Biochemist: How does a small helical protein grip a surface where greasy side chains lie among amides, an arginine and exposed backbone? It has to cover the nonpolar parts while finding partners for the polar groups it takes out of water. Here the target is a DUF2190 family protein from Leptospira.

Its sequence is: MAKMFLNDLPADGGVVQAQATAGSSGVEKGTVSKTGNVVSFVFASAKANRVYLEIKKANRVIGEKLNPADSFAKDDVLYWSSTTGGLTKTSTDNWKVGVCLAASPANATQAEFAFDGMLGV

The starting minibinder, 65 residues long, is: SMTEMEKLEQIARDLPEFNKEIEKLEKKYGISISDETLLKVFSKFKLQSEEEKKKILDALDKKLQ

Predicted complex (target, then binder):
Amino acid sequence: MAKMFLNDLPADGGVVQAQATAGSSGVEKGTVSKTGNVVSFVFASAKANRVYLEIKKANRVIGEKLNPADSFAKDDVLYWSSTTGGLTKTSTDNWKVGVCLAASPANATQAEFAFDGMLGV
Amino acid sequence: SMTEMEKLEQIARDLPEFNKEIEKLEKKYGISISDETLLKVFSKFKLQSEEEKKKILDALDKKLQ
Repeated sequence: MAKMFLNDLPADGGVVQAQATAGSSGVEKGTVSKTGNVVSFVFASAKANRVYLEIKKANRVIGEKLNPADSFAKDDVLYWSSTTGGLTKTSTDNWKVGVCLAASPANATQAEFAFDGMLGV
Repeated sequence: SMTEMEKLEQIARDLPEFNKEIEKLEKKYGISISDETLLKVFSKFKLQSEEEKKKILDALDKKLQ
């Protein structure tokens, strides 16, 4: 399952986080979900029914690609696949999640991007 | 003042401390504390001094009796 992770950040990484409680199956670090109009990912794993942190926005995030064969250029608008998960340039029926920060060549499995899960689109 | 990243790092340290104390209370009373209560109490607990954290957990303990 494709995931997102905070990259190593300078002292001010533009992080917006919130608290939530894990369901009966717990939550795994890097898992991406959408609640209402907000996309977020899990900061660190938590056991069932425990408090965890979700990340709603951050200046530098590593995300896994939907298709590793895709290449992304710097400044490409990136979406998260609403059905499969993973970064894609395809906008139709997907969640807009940010802008690519550095080129990610074909067969690289990940891309670094400026994550914004609070766009409401 | 603390930066956003410094706050995140401290909240990340506070969280396992909190969850460990919650586990103790749940074992003590044989209960499962509701999601609403967990979120409300952690919101008060995070980023606090050890003295204030203890007061918050003691208040929760008394409420569960």

Structural biologist: All the complexes are computer models, and the binding outcomes are predicted from them, with nothing measured. At the start, the binder's first helix lies against target residues including Val15, Phe43, Val51 and Leu53, while its second helix covers the target strand from Gln19 to Thr21.

Biochemist: Imagine the binder with just Phe18Trp + Leu38His. How does its affinity compare?

Structural biologist: It is predicted to be lower. Phe18 in helix 1 originally rests on target Val51, and Leu38 in helix 2 on target Thr21. The mutant has no reliable placement, so I can't say whether the larger indole or the polar imidazole is responsible.

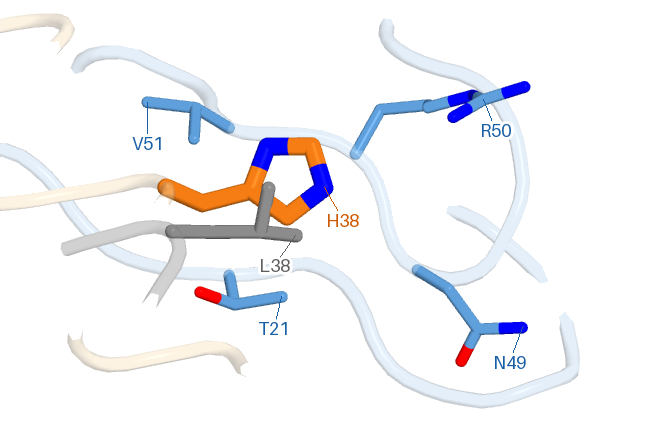
Leu38His near target Thr21, Asn49, Arg50 and Val51, with the old side chain gray, the new one orange and target residues blue. In every panel, a dashed line is a polar contact in that particular model; the discussion ignores those that don't recur across predictions.

Biochemist: True or false: Leu8Ala changes binding very little.

Structural biologist: False; predicted binding deteriorates sharply. Leu8 in helix 1 nestles against target Val15 and Phe43, and with alanine no convincing complex emerges. Removing three carbons probably leaves that hydrophobic patch poorly covered.

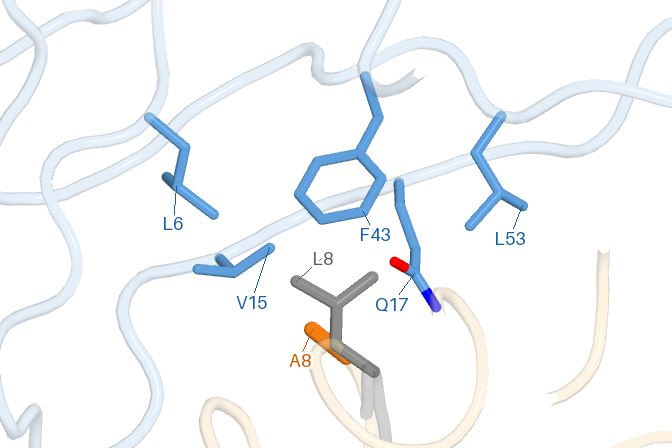
Leu8Ala beside target Val15, Phe43 and Leu53.

Biochemist: Does Glu26Gln + Leu38Asn disrupt association?

Structural biologist: Yes, severely, in the prediction. Glu26 in helix 1 forms a salt bridge with target Arg50, which neutral glutamine cannot keep, and the leucine against target Thr21 goes too. Where the new amides sit is uncertain, and either could be at fault.

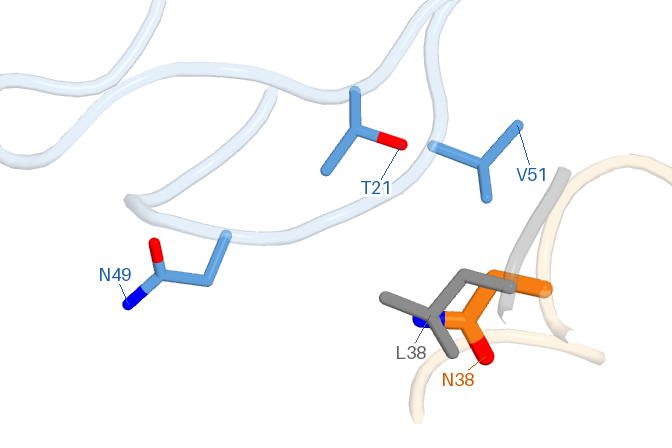
Leu38Asn with target Thr21, Asn49 and Val51.

Biochemist: Does Ile11Arg + Asn19His enhance binding?

Structural biologist: No, it greatly reduces computed binding. In helix 1, Ile11 touches target Leu53, while Asn19 lies against target Arg50 and hydrogen-bonds to the backbone of target Val51. The mutant's position is unresolved, but a charge beside leucine or a disturbed backbone bond could each be costly.

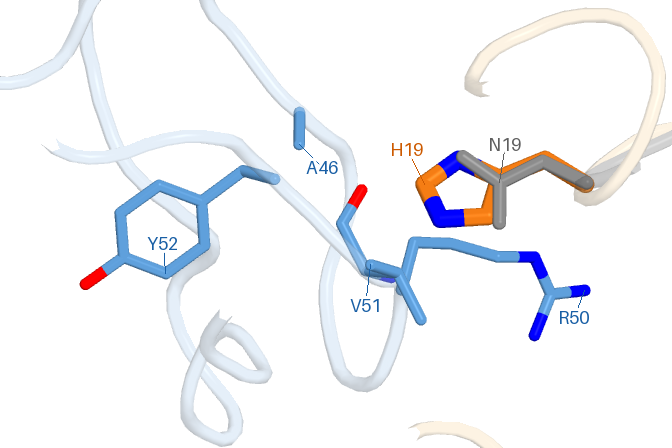
Asn19His overlaid on the earlier pose, near target Arg50, Val51 and Tyr52.

Biochemist: Verdict on Leu38Gln?

Structural biologist: Predicted to be highly beneficial, so it becomes the best design so far. Position 38 trades its contact with target Thr21 for hydrogen bonds to target Arg50 and the backbone of target Asn49. Binder Leu39 gains target Val51, though Phe18 loses it and Lys46 stops leaning on target Gln19. Glutamine apparently has the reach to satisfy polar groups that leucine cannot bond with.

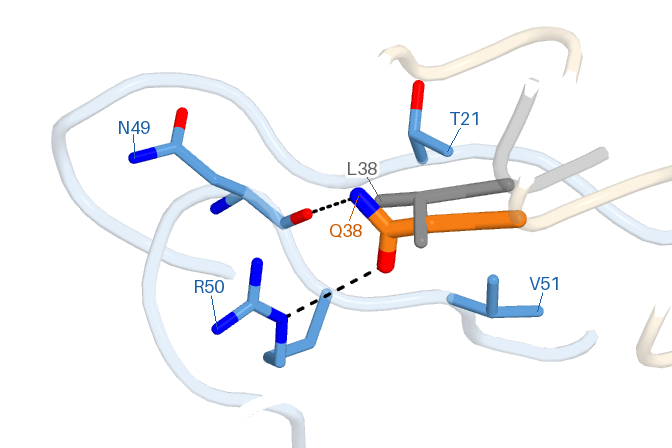
Leu38Gln among target Thr21, Asn49, Arg50 and Val51.

Biochemist: Building on that, is Leu15Trp + Asn19Tyr a stronger binder or a weaker one?

Structural biologist: A much weaker one, by prediction. Leu15 in helix 1 sits on target Val51 and Tyr52, and Asn19 supplies that backbone hydrogen bond. Two large rings may crowd the strand, though there is no trustworthy arrangement to confirm it.

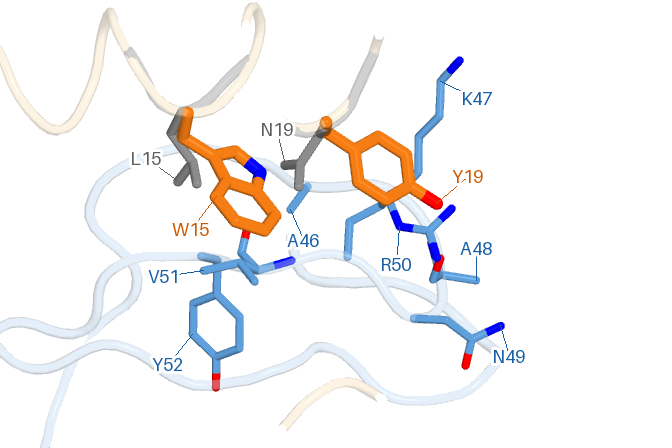
Leu15Trp + Asn19Tyr superimposed on the earlier pose, beside target Arg50, Val51 and Tyr52.

Biochemist: Suppose the only difference is Glu9His + Leu15Thr. What happens to affinity?

Structural biologist: Expected affinity is far lower. Glu9 in helix 1 has no lasting target contact, whereas Leu15 meets target Val51 and Tyr52. Threonine's polar, branched side chain may suit neither that patch nor the helix, but the mutant can't be placed securely, and His9 may contribute.

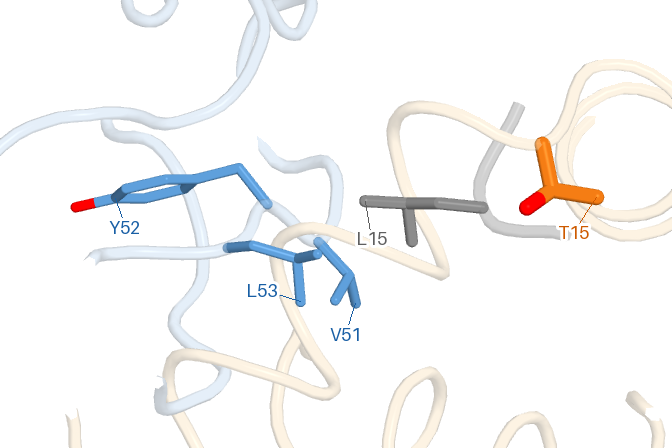
Leu15Thr laid over the earlier pose, with target Val51, Tyr52 and Leu53.

Biochemist: True or false: Ile11Trp + Gln38Trp makes little difference.

Structural biologist: False; modelled binding is much worse. Tryptophan replaces both the isoleucine on target Leu53 and the amide bonded to target Asn49 and Arg50. No dependable new contacts emerge; excess bulk and lost hydrogen bonds are both plausible causes.

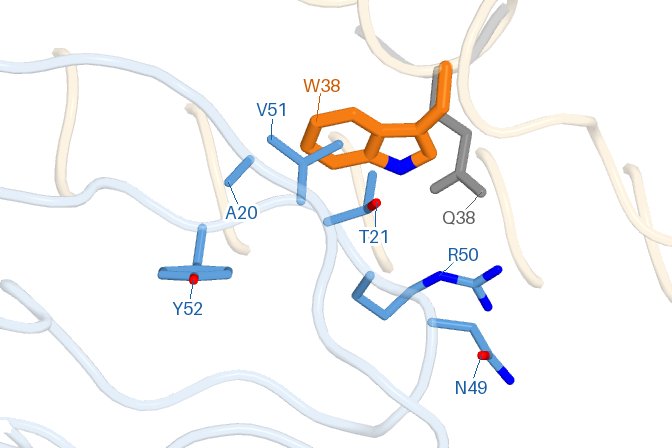
Gln38Trp overlaid on the earlier pose, near target Thr21, Asn49 and Arg50.

Biochemist: Is association disrupted by Leu8Met + Ile22Asp?

Structural biologist: Yes, the predicted disruption is large. Leu8 covers target Val15 and Phe43, while Ile22, further along helix 1, only grazes target Arg50. Aspartate might seem a natural partner for arginine, but no well-defined complex supports that pairing. Methionine may fit less snugly, or aspartate may unsettle the helix.

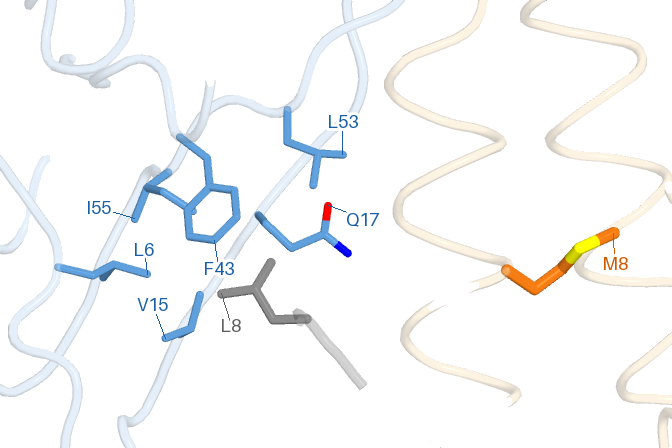
Leu8Met set onto the earlier pose, among target Val15, Gln17 and Phe43.

Biochemist: Does Ile11Met + Glu52Thr improve binding?

Structural biologist: Yes, it enhances predicted binding, and both edits are kept. Met11 retains target Leu53 and also reaches target Gln17, perhaps because it is longer and more flexible. Binder Met5 gains target Leu6, and binder Leu8 gains target Gln17 and Ile55. Position 52, in helix 3, has no persistent contact before or after, though an indirect contribution remains possible.

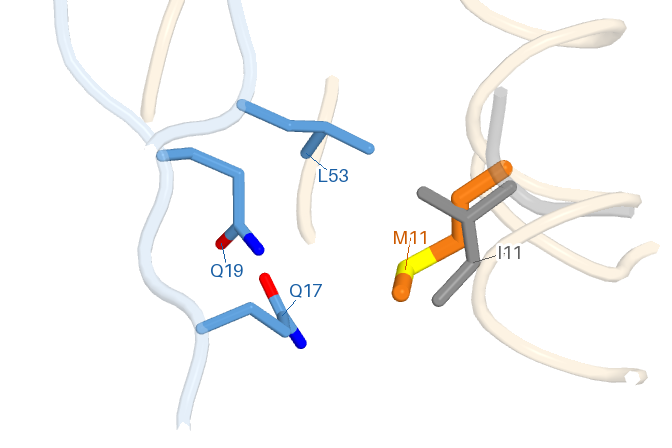
Ile11Met beside target Gln17, Gln19 and Leu53.

Biochemist: Your verdict on Leu15Ala + Glu23Asp?

Structural biologist: Beneficial in the prediction, making this the best design so far. Leu15 by now contacts target Val51, Tyr52 and Leu53, whereas alanine merely brushes Val51. In the same helix, Glu23 only rests against target Arg50, but Asp23 forms a salt bridge with it, which may outweigh the lost packing. Binder Glu4, Met5 and Phe18 also gain contacts, while Leu8 and Leu39 lose some and Gln38 gives up its bond to target Arg50. Neither edit can take sole credit.

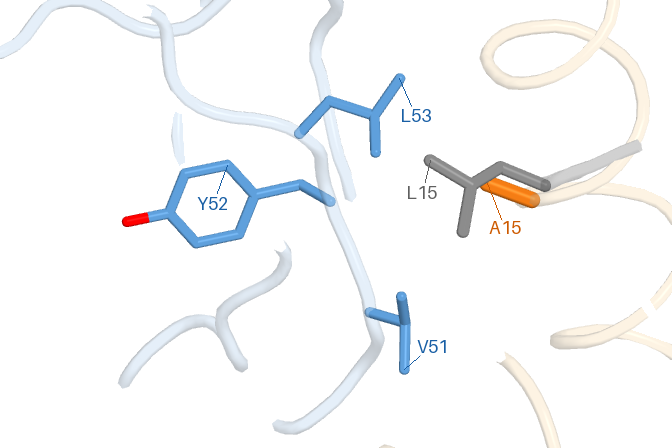
Leu15Ala with target Val51, Tyr52 and Leu53.

Biochemist: Which better describes Leu39Arg, stronger or weaker?

Structural biologist: Weaker, as modelled. Leu39 in helix 2 lies across target Gln19, Ala20 and Thr21. Arginine keeps the backbone hydrogen bond to Gln19 but packs against Ala20 alone. It bonds to target Thr21 while binder Asp35 loses its own bond there, so it seems to sacrifice packing merely to swap hydrogen-bond partners.

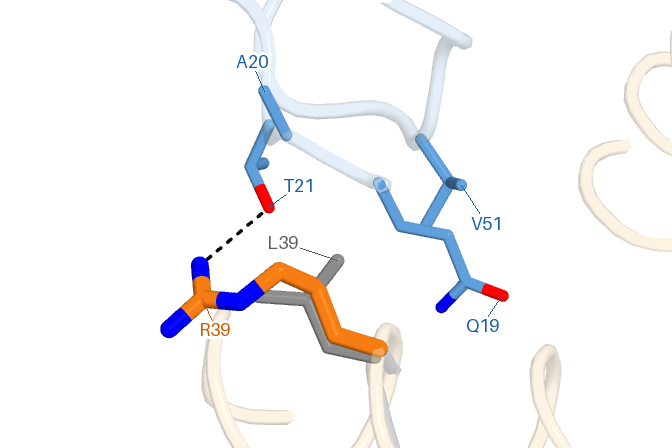
Leu39Arg against target Gln19, Ala20, Thr21 and Val51.

Biochemist: Picture the best design so far with Gln38Asp + Leu39His. Where does affinity go?

Structural biologist: Far lower, according to the prediction. Gln38 donates a hydrogen bond to the backbone of target Asn49, which a charged aspartate cannot do, and histidine may not reproduce leucine's fit along target Gln19 to Thr21. That is inference, since the mutant has no credible binding geometry.

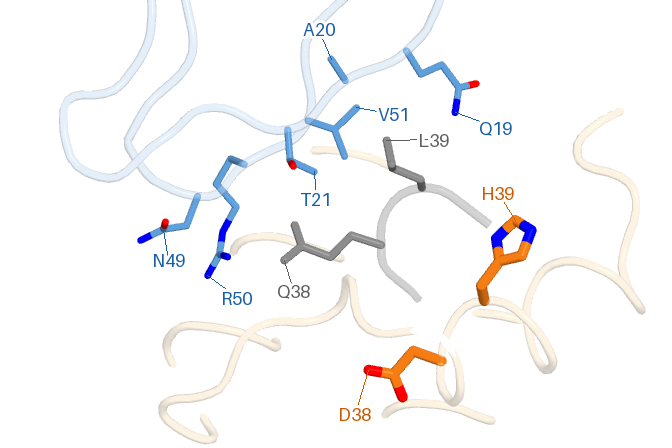
Gln38Asp + Leu39His superimposed on the earlier pose, near target Gln19, Thr21 and Asn49.

Biochemist: True or false: Glu26Gln + Gln38Lys leaves binding much as it is.

Structural biologist: False; computed binding falls steeply. The edits remove Glu26's salt bridge to target Arg50 and replace the amide bonded to target Asn49 with a positive charge. Repulsion from that arginine is plausible, although the new contacts can't be established.

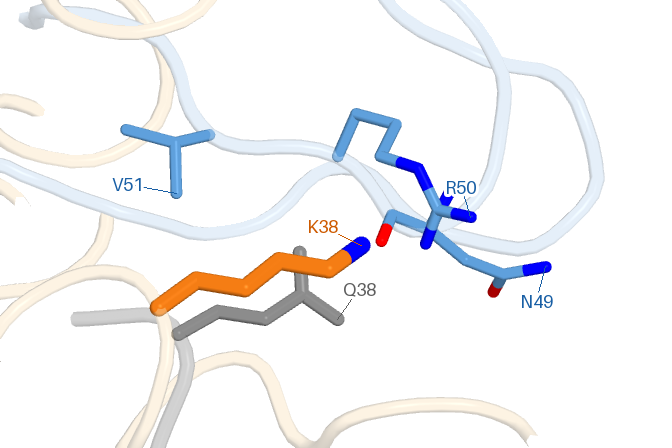
Gln38Lys laid over the earlier pose, beside target Asn49, Arg50 and Val51.

Biochemist: Does Pro16Lys + Phe18Leu disrupt association?

Structural biologist: No, association is predicted to improve, and both edits carry forward. Pro16 has no stable target contact, and Lys16 only skims target Ser45. Leu18 loses phenylalanine's contact with target Val51, while binder Phe42 gains target Leu53. These contacts hardly explain the gain. Replacing proline may steady helix 1, but that edit isn't tested alone.

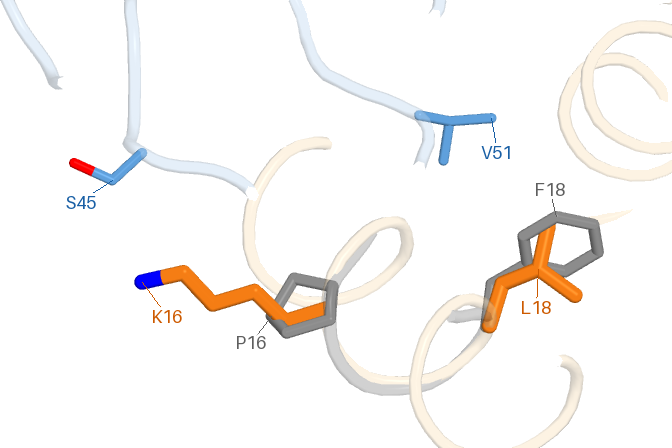
Pro16Lys + Phe18Leu with target Ser45 and Val51.

Biochemist: Does Lys16Pro + Gln38Leu enhance binding?

Structural biologist: No, it reduces predicted binding considerably. Pro16 loses the faint touch on target Ser45, and Leu38 returns to target Thr21 at the expense of the backbone bond to target Asn49. That agrees with the earlier gain from Leu38Gln alone, though proline may add its own penalty.

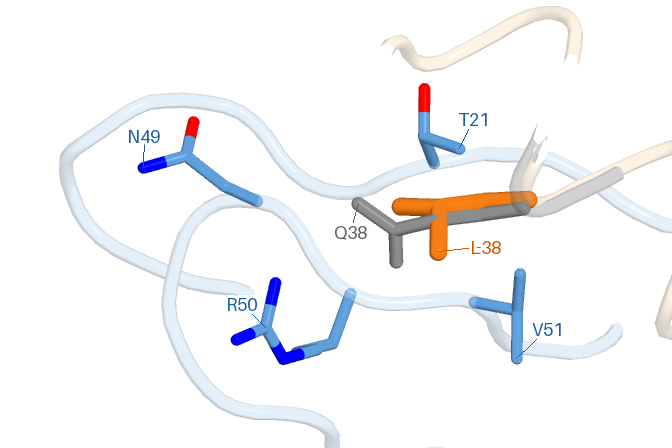
Gln38Leu near target Thr21, Asn49, Arg50 and Val51.

Biochemist: And the verdict on Ile31Val + Asp35Asn?

Structural biologist: Roughly neutral in the prediction, so neither is adopted. Loop position 31 makes no regular target contact with either side chain. In helix 2, Asn35 touches and hydrogen-bonds to target Thr21 just as Asp35 does, suggesting that the charge is dispensable.

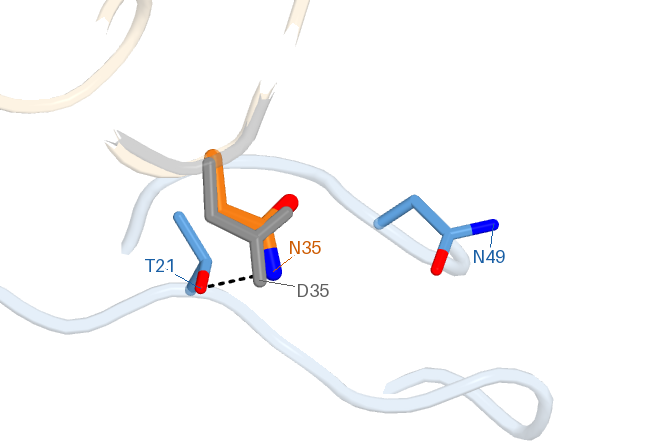
Asp35Asn beside target Thr21 and Asn49.

Biochemist: Which design comes out best overall?

Structural biologist: The one carrying Ile11Met + Leu15Ala + Pro16Lys + Phe18Leu + Glu23Asp + Leu38Gln + Glu52Thr. It is predicted to bind far better than the start, with a confidently modelled interface.

Its sequence is: SMTEMEKLEQMARDAKELNKEIDKLEKKYGISISDETQLKVFSKFKLQSEETKKKILDALDKKLQ

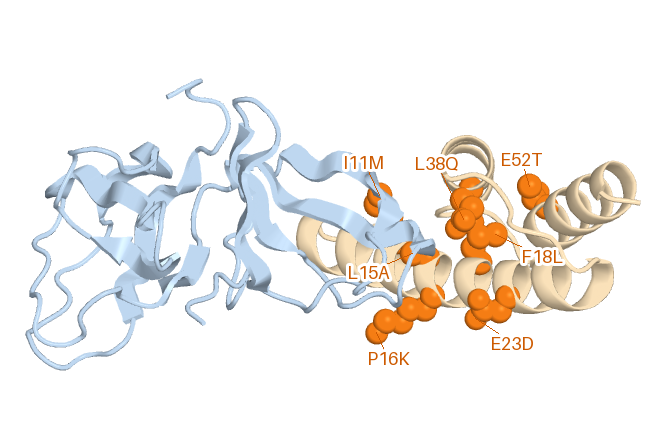
The whole final complex, with the target pale blue, the binder pale orange and side chains that differ from the start as orange spheres.

Biochemist: So what does this target want from a binder?

Structural biologist: The predictions favor nonpolar side chains along helix 1: Leu8 on target Val15 and Phe43, flanked by Met5 and Ala12, with Met11 on target Leu53. Helix 2 adds Leu39 across target Gln19 to Thr21, and Phe42 on target Val51 and Leu53. Binder position 15 can be small, and 18 need not be aromatic.

Around that packing, they favor hydrogen bonds to the target's backbone, most clearly from Gln38 to target Asn49, with binder Glu4 and Asn19 bonding to backbone elsewhere. The acidic binder residues Asp23 and Glu26 pair with target Arg50, binder Ser43 and Lys46 bond to target Gln19, and either aspartate or asparagine at 35 serves target Thr21.

The clearest things to avoid in the binder are alanine at 8, arginine at 39 and leucine in place of Gln38. With less certainty, because the edits come in pairs, the predictions also disfavor proline at 16, rings at 11, 15 or 19, arginine at 11, a neutralized Glu26, and shorter, charged or aromatic replacements for Gln38.